# Changing a minibinder against a bacterial luciferase-like domain

The binder covered the N-terminal strand of a bacterial luciferase-like domain-containing protein, along with a neighboring helix and nearby loops. Every structure and outcome described here came from computation, and none from experiment.

Target sequence: MHYGVCIFPTDYSIRIDELARAAEERGFESLFVTEHTHIPASRRTPFPGGTELPREYSHTLDPFVALTAAAAVTRTLKVGTGICLVIEHDPITLAKQVASLDVLSGGRFLFGIGGGWNAEEMENHGTAFKTRFRLLRERVLAMKEIWTKDAAAFHGHAAAGRGLLRRLVPARARGGRDPSGARRPRGPRGARRA

Starting binder, 79 residues: MPRIRITYSSDDDDDDDDDDDDNIRRAFELAFDLIPPVASEDDPEVHISARSYTVGGRRMMILEIRLKYSLLYIFMLYN

Folding the sequences together gives this model.
Amino acid sequence: MHYGVCIFPTDYSIRIDELARAAEERGFESLFVTEHTHIPASRRTPFPGGTELPREYSHTLDPFVALTAAAAVTRTLKVGTGICLVIEHDPITLAKQVASLDVLSGGRFLFGIGGGWNAEEMENHGTAFKTRFRLLRERVLAMKEIWTKDAAAFHGHAAAGRGLLRRLVPARARGGRDPSGARRPRGPRGARRA
Amino acid sequence: MPRIRITYSSDDDDDDDDDDDDNIRRAFELAFDLIPPVASEDDPEVHISARSYTVGGRRMMILEIRLKYSLLYIFMLYN
Repeated sequence: MHYGVCIFPTDYSIRIDELARAAEERGFESLFVTEHTHIPASRRTPFPGGTELPREYSHTLDPFVALTAAAAVTRTLKVGTGICLVIEHDPITLAKQVASLDVLSGGRFLFGIGGGWNAEEMENHGTAFKTRFRLLRERVLAMKEIWTKDAAAFHGHAAAGRGLLRRLVPARARGGRDPSGARRPRGPRGARRA
Repeated sequence: MPRIRITYSSDDDDDDDDDDDDNIRRAFELAFDLIPPVASEDDPEVHISARSYTVGGRRMMILEIRLKYSLLYIFMLYN
């Protein structure tokens, strides 16, 4: 049996560091925090709960800041995003935030990800609602390249999410082609062709 | 100091479970243990809404705990 606690941490709620200590002392396995970067004034996308949007949604703290405070005052509690709206973040910056919190927590960070429900919120970050799951996949792959390669290569916005491909072994000049021998490693998107 | 009000709802049509009774009790014990350090000194009431459902063949219990200044969820995954 696994049990945890999730909070909407705000400027008026219990302090996240106090909650983290209390949860750890009581044997909770994990503490999760929610994310919304903002609530758009237009409210064109209705709240999925079908009622008035709770006040907390527009007051939530940044999840990485909150979780760092929680991790700093605990020793065994896992801390996580429930969930991070990856499609609202630049993957280079987000990869650094994730790696930093993983280091500071001593490996206790749980990176929960999702596509979100508020189309206007993500549109304000340049993400079209219809593309959210494809972009999520692309950004996760890009971050994996950044975390695992000495030299990560990915393209700009037109090729967002394309990481450094693994070296392909076509009939290349190294087997008989280009005597200069320089070959670029390529990321996991493969040698699509084509 | 705060009074505790409890509601329970289940959208799960599978209404069968002696095991749910034990898990409900444990979930509320976790909530009652956590509420004192979380409650503000001026909280008039604590509202707890309990809900259970099944995800991917596993049972999940969620308790929504609403206080004057804080909104928390205690979740328990079992099977």

Binder strand residues L71, Y73, F75 and L77 formed backbone hydrogen bonds with target F8, C6, G4 and H2, respectively, while a binder helix lay against target L19, A22, R26 and F28. Each candidate was made from the best design so far, called the parent sequence.

## Candidate 1: D33E/L72Q/L77M

Binder D33 hydrogen-bonded to target R26, L72 touched target V5, I7 and L19, and L77 paired with target H2. Against the parent sequence, D33E/L72Q/L77M was predicted to give a far poorer binder. No reliable complex emerged, possibly because polar glutamine suited the hydrophobic site poorly.

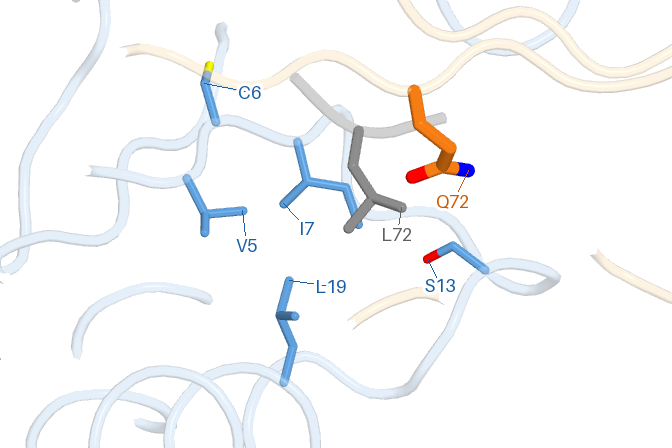
L72Q beside target V5, I7 and L19, with the old side chain gray, the new one orange and target residues blue. In every panel, a dashed line is a polar contact in that particular model; some don't hold up in repeat predictions, and the text doesn't count them.

## Candidate 2: V38L/L72Y/F75L

Binder V38 touched target I14, L72 occupied the hydrophobic site, and F75 covered target G4, V5 and F32. Given V38L/L72Y/F75L, predicted binding dropped sharply. L38 lost steady contact, Y72 traded target V5 and L19 for I14, and L75 lost target V5. The new shapes probably fitted less closely.

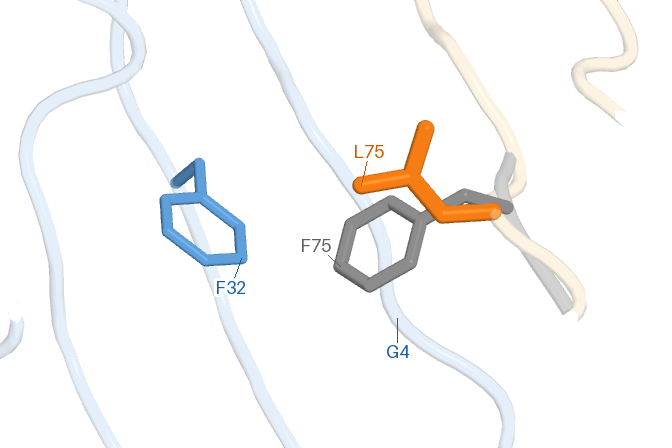
F75L near target G4 and F32, with the old binder laid onto the new pose.

## Candidate 3: L30V/L34Y/F75Y

On the binder helix, L30 touched target Y3 and F28, and L34 met target L19, A22 and F28; strand residue F75 reached target F32. L30V/L34Y/F75Y produced a large loss in computed binding. The binder could not be placed with confidence, perhaps because the tyrosines brought bulk and hydroxyl groups into nonpolar sites.

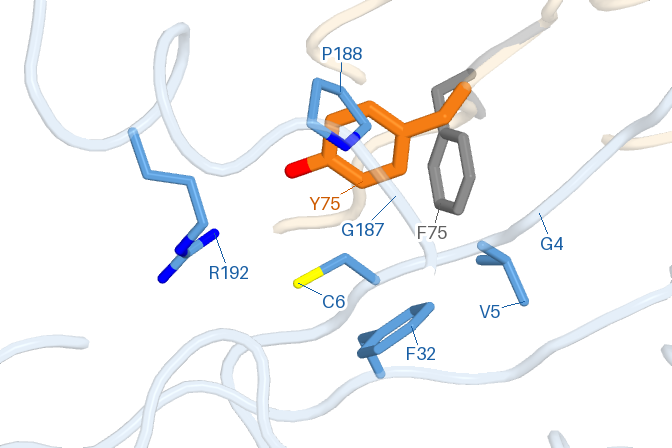
F75Y near target G4, V5, C6 and F32.

## Candidate 4: P37T/Y69F/L71P

Binder P37 touched target A22 and R26, Y69 touched target Y12, and L71 paired with target F8. Following P37T/Y69F/L71P, the binder was expected to bind much less tightly. T37 and F69 kept their neighbors, but P71 lost target F8. Proline lacks a backbone NH, so broken strand pairing was a likely cause.

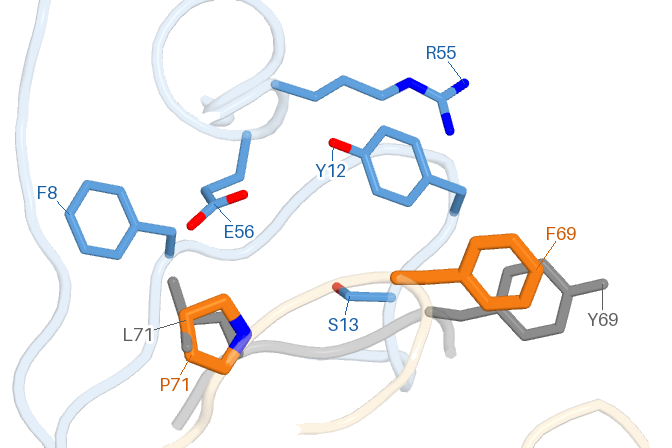
L71P and Y69F near target F8, Y12 and E56.

## Candidate 5: L34G/L72V/Y73F

Binder L34 and L72 both rested against target L19, while Y73 paired with target C6 and touched target F8. With L34G/L72V/Y73F, modelled binding was far looser. No dependable arrangement was found. Glycine plausibly left a cavity and weakened the helix, though its effect was not isolated.

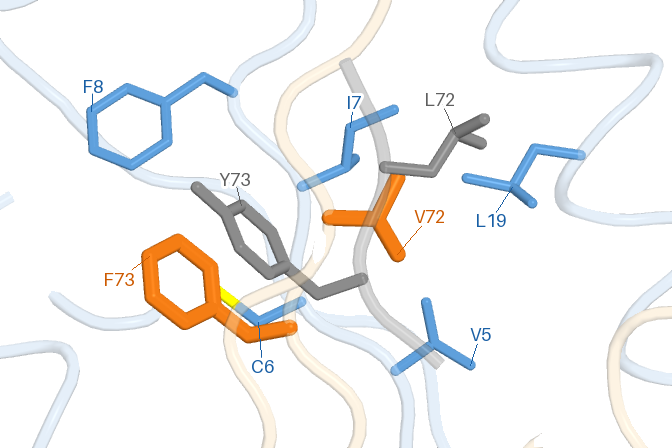
Y73F and L72V near target C6, I7, F8 and L19.

## Candidate 6: Y69N/L77Y/Y78P

Binder Y69 touched target Y12, L77 held target H2 through its backbone, and loop residue Y78 grazed target M1. Y69N/L77Y/Y78P moved predicted binding up, and this candidate became the parent sequence.

Y77 kept the backbone bond, lay against target H2, Y3 and E29, and hydrogen-bonded to target S30. N69 still met target Y12, and P78 remained peripheral. The binder also shifted, bringing its N23 and A27 to target Y3. Tyrosine's ring and hydroxyl probably suited this partly polar site, although any of the changes could have contributed.

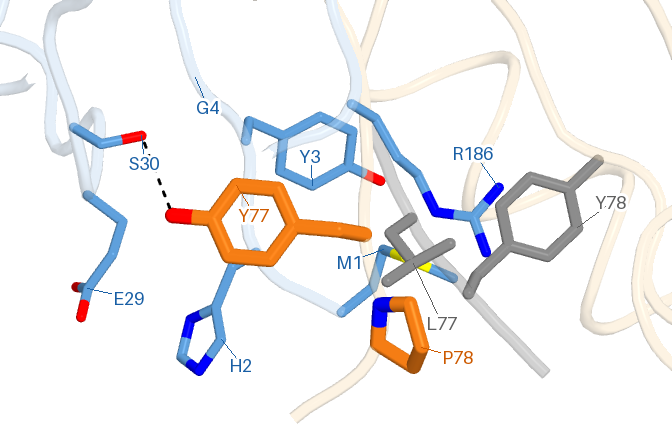
L77Y and Y78P near target H2, Y3, E29 and S30.

## Candidate 7: L30F/D33E/Y53H

Binder L30 touched target Y3 and F28, D33 bonded to target R26, and Y53 had no steady partner. L30F/D33E/Y53H was predicted to leave a much poorer binder. F30 kept only target F28, E33 scarcely reached target R26, and binder N23 lost its contacts, suggesting a less well seated helix.

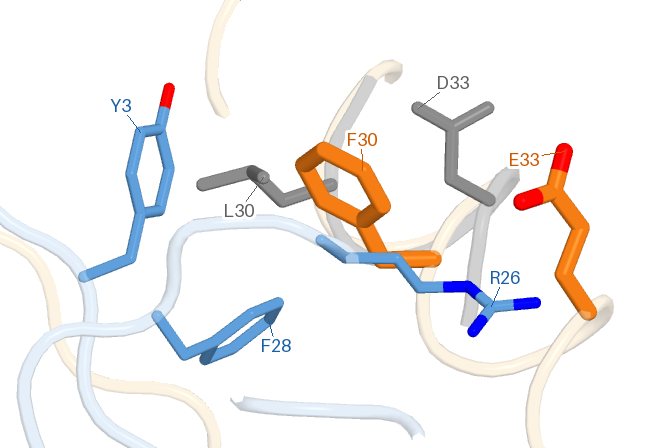
L30F and D33E near target Y3, R26 and F28.

## Candidate 8: R51G/E64I/R66Y

In the binder's sheet, R51 brushed target R189 and A191, while E64 and R66 formed salt bridges with target R192 and E56, respectively. Given R51G/E64I/R66Y, computed binding fell steeply. Both bridges vanished and the binder shifted. New contacts with target I14, A23 and E29 apparently could not compensate.

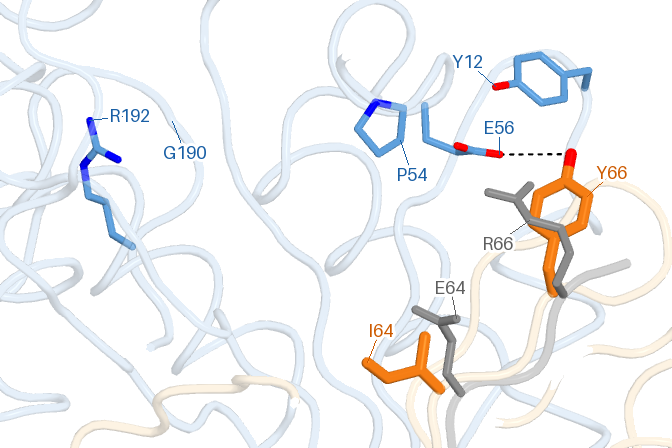
R66Y and E64I near target Y12, E56 and R192.

## Candidate 9: V55P/I62F/F75H

Binder V55 had no steady partner, I62 grazed target R189, and F75 covered target G4, V5 and F32. V55P/I62F/F75H produced a loss in predicted binding. F62 settled against target R189 and G190, but H75 kept only its backbone bond. Lost hydrophobic packing may have mattered, as may proline within a strand.

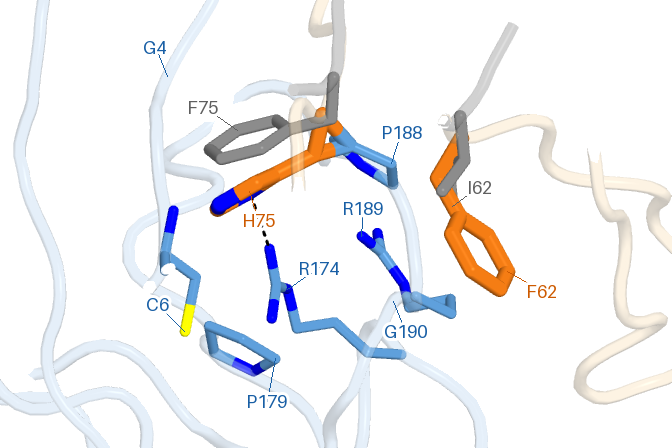
F75H and I62F near target G4, R189 and G190.

## Candidate 10: D33N/H47Q/L71M

Binder D33 bonded to target R26, H47 brushed target R192, and L71 touched target F8 and E56. Following D33N/H47Q/L71M, the binder was expected to bind about as tightly as the parent sequence, which was retained. Q47 made no steady contact, but N33 and M71 preserved the old interactions, suggesting that position 33 needed no charge.

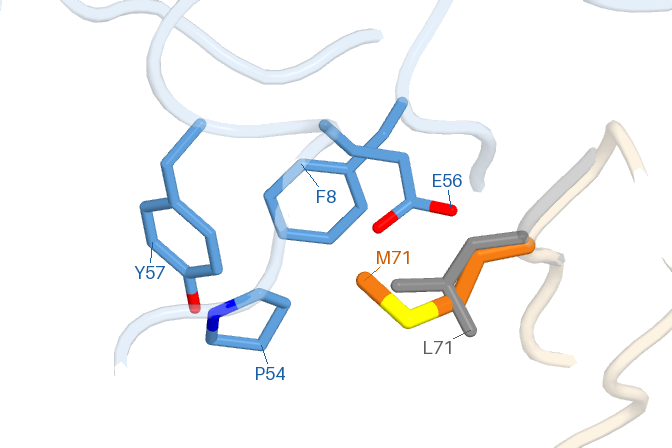
L71M near target F8, P54 and E56.

## Candidate 11: P37V/L72I/I74V

Binder P37 touched target A22 and R26, L72 met target V5, I7 and L19, and I74 touched target F28. With P37V/L72I/I74V, modelled binding was tighter, and this candidate became the parent sequence.

V37, I72 and V74 touched only target A22, I7 and F28, respectively, while binder L34 gained target V5. These contacts did not readily explain the gain. Beta-branched residues favor strands, and replacing proline can relieve a helix, so the benefit may have lain in the binder's backbone.

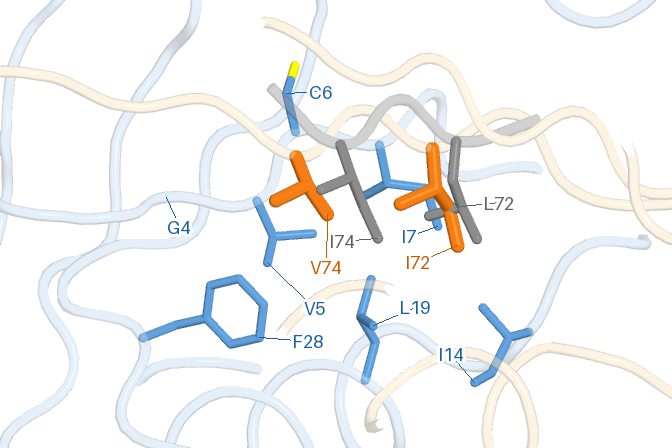
L72I and I74V near target V5, I7, L19 and F28.

## Candidate 12: A27T/I72D/F75M

Binder A27 touched target Y3, I72 touched target I7, and F75 paired with target G4. A27T/I72D/F75M sent predicted binding far down. The binder lay differently, with T27 grazing target Y3 and neither D72 nor M75 in steady contact. The cost of burying aspartate may have dislodged the strand.

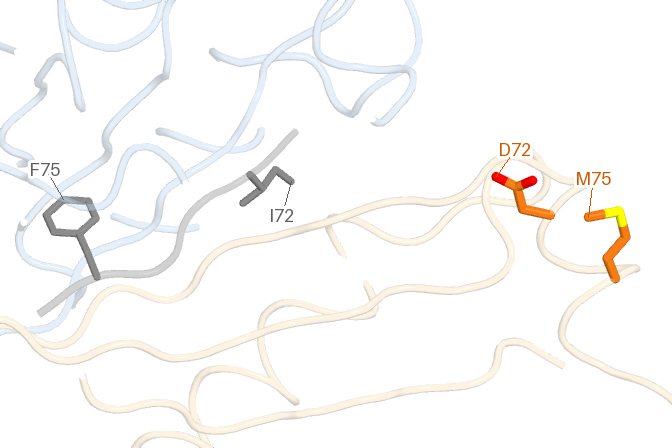
F75M and I72D, with the old binder laid onto the new pose and no target residue close enough to draw.

## Candidate 13: L30F/N69Q/I72L

Binder L30 touched target Y3 and F28, N69 met target Y12, and I72 met target I7. L30F/N69Q/I72L was predicted to leave binding about unchanged, and the parent sequence stayed. F30 added target G27, Q69 kept its partner, and L72 regained target V5 and L19. Phenylalanine at 30 thus seemed tolerable here, casting doubt on it as the sole cause of candidate 7's loss.

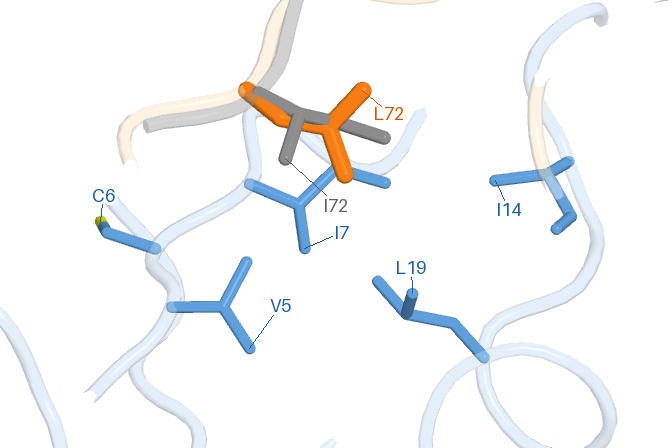
I72L near target V5, I7 and L19.

## Candidate 14: Y53W/V55K/M60Y

Binder strand residues Y53 and V55 lacked steady partners, while M60 touched target M1. Given Y53W/V55K/M60Y, computed binding stayed roughly level, and the parent sequence was kept. None of the new residues engaged the target steadily, so the M60 contact appeared dispensable.

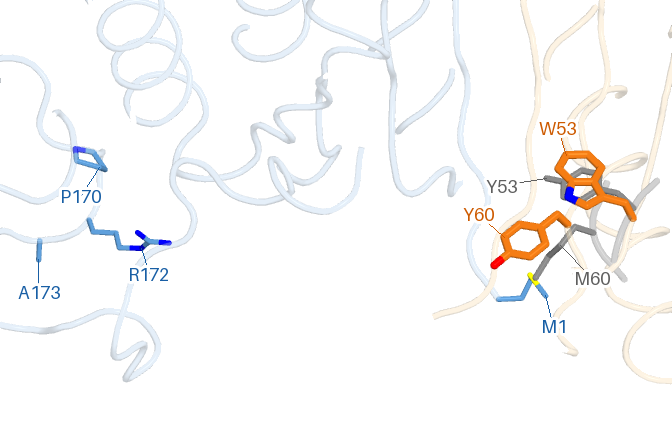
M60Y and Y53W near target M1, P170 and R172.

## Candidate 15: A50G/Y53W/V55K

Binder A50, Y53 and V55 shared a strand and made no lasting target contact. A50G/Y53W/V55K produced essentially no net change in predicted binding and was not carried forward. The replacements also found no partners, suggesting that these positions mattered little to the interface.

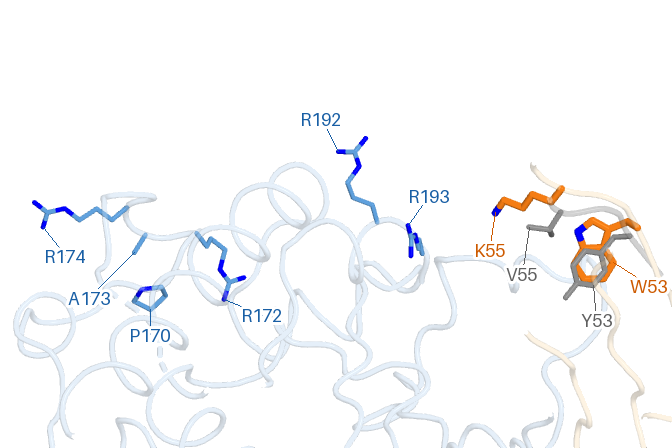
V55K and Y53W near target P170, R172 and R174.

## Candidate 16: L34A/R66Q/I72E

Binder L34 touched target V5, L19, A22 and F28, R66 formed a salt bridge with target E56, and I72 touched target I7. Following L34A/R66Q/I72E, the binder was expected to bind far less tightly. Its placement became uncertain, plausibly because the changes shrank a hydrophobic anchor, removed a charge pair and put a carboxylate in a nonpolar site.

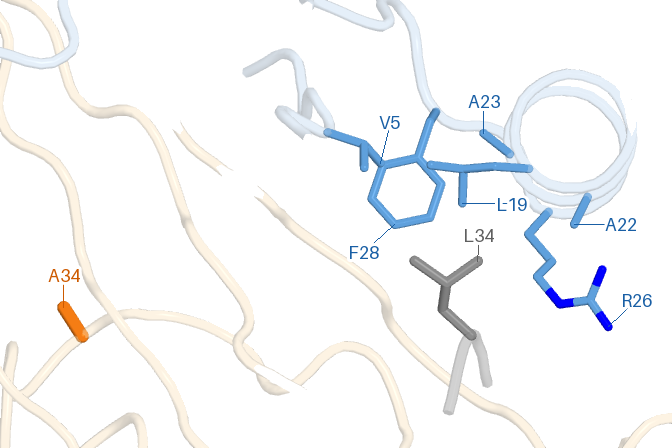
L34A near target V5, L19, A22 and F28, with the variant laid onto the earlier design's pose.

## Candidate 17: D12W/L71A/Y77W

Binder loop residue D12 had no steady partner, L71 paired with target F8, and Y77 bonded to target H2 and S30. With D12W/L71A/Y77W, modelled binding was looser. The binder shifted, W12 found no partner, and A71 lost its pairing. W77 reached target P188 and R189 but lost target E29 and S30. Both ends of the strand may have suffered.

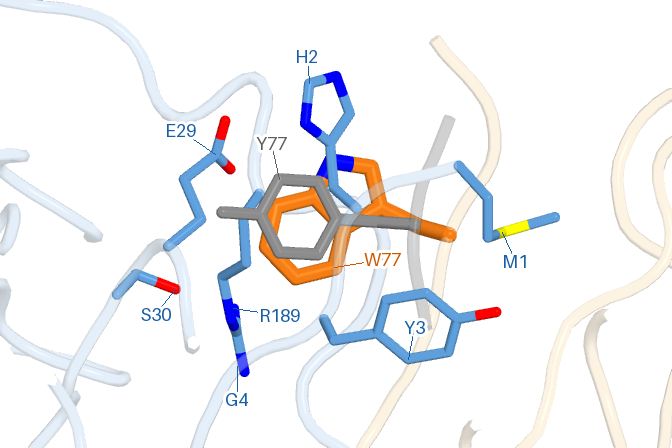
Y77W near target H2, Y3, E29 and S30.

## The resulting design

Candidate 11 was the best overall. It carried P37V/Y69N/L72I/I74V/L77Y/Y78P and was predicted to bind far better than the starting binder, with a confidently modelled interface.

Final sequence: MPRIRITYSSDDDDDDDDDDDDNIRRAFELAFDLIPVVASEDDPEVHISARSYTVGGRRMMILEIRLKNSLIYVFMYPN

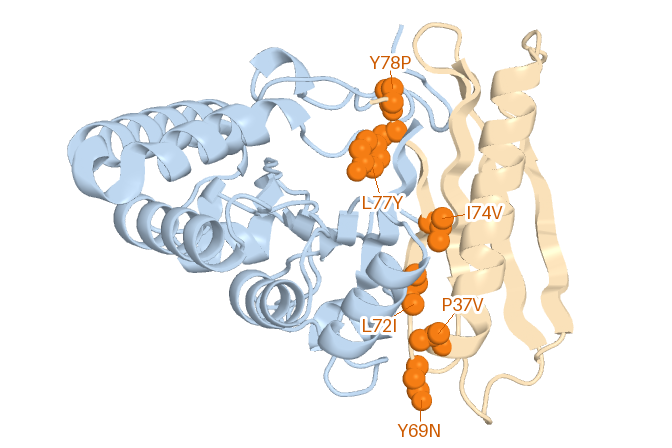
The final complex, with the target pale blue, the binder pale orange and side chains differing from the start as orange spheres.

## What this target wants from a binder

The predictions favored a binder strand paired with target H2 through F8. On that strand they favored leucine or methionine at 71, isoleucine or leucine at 72, valine or isoleucine at 74, phenylalanine at 75, and tyrosine at 77 to reach target S30. Elsewhere on the binder they favored leucine at 34, a large hydrophobic residue at 30, aspartate or asparagine at 33, valine at 37, and arginine at 66 opposite target E56.

Predicted binding fell in candidates with polar or charged residues at binder position 72, proline or alanine at 71, replacements of L34 or F75, or lost salt bridges. Because the changes always came in groups, each single-position preference remained an inference.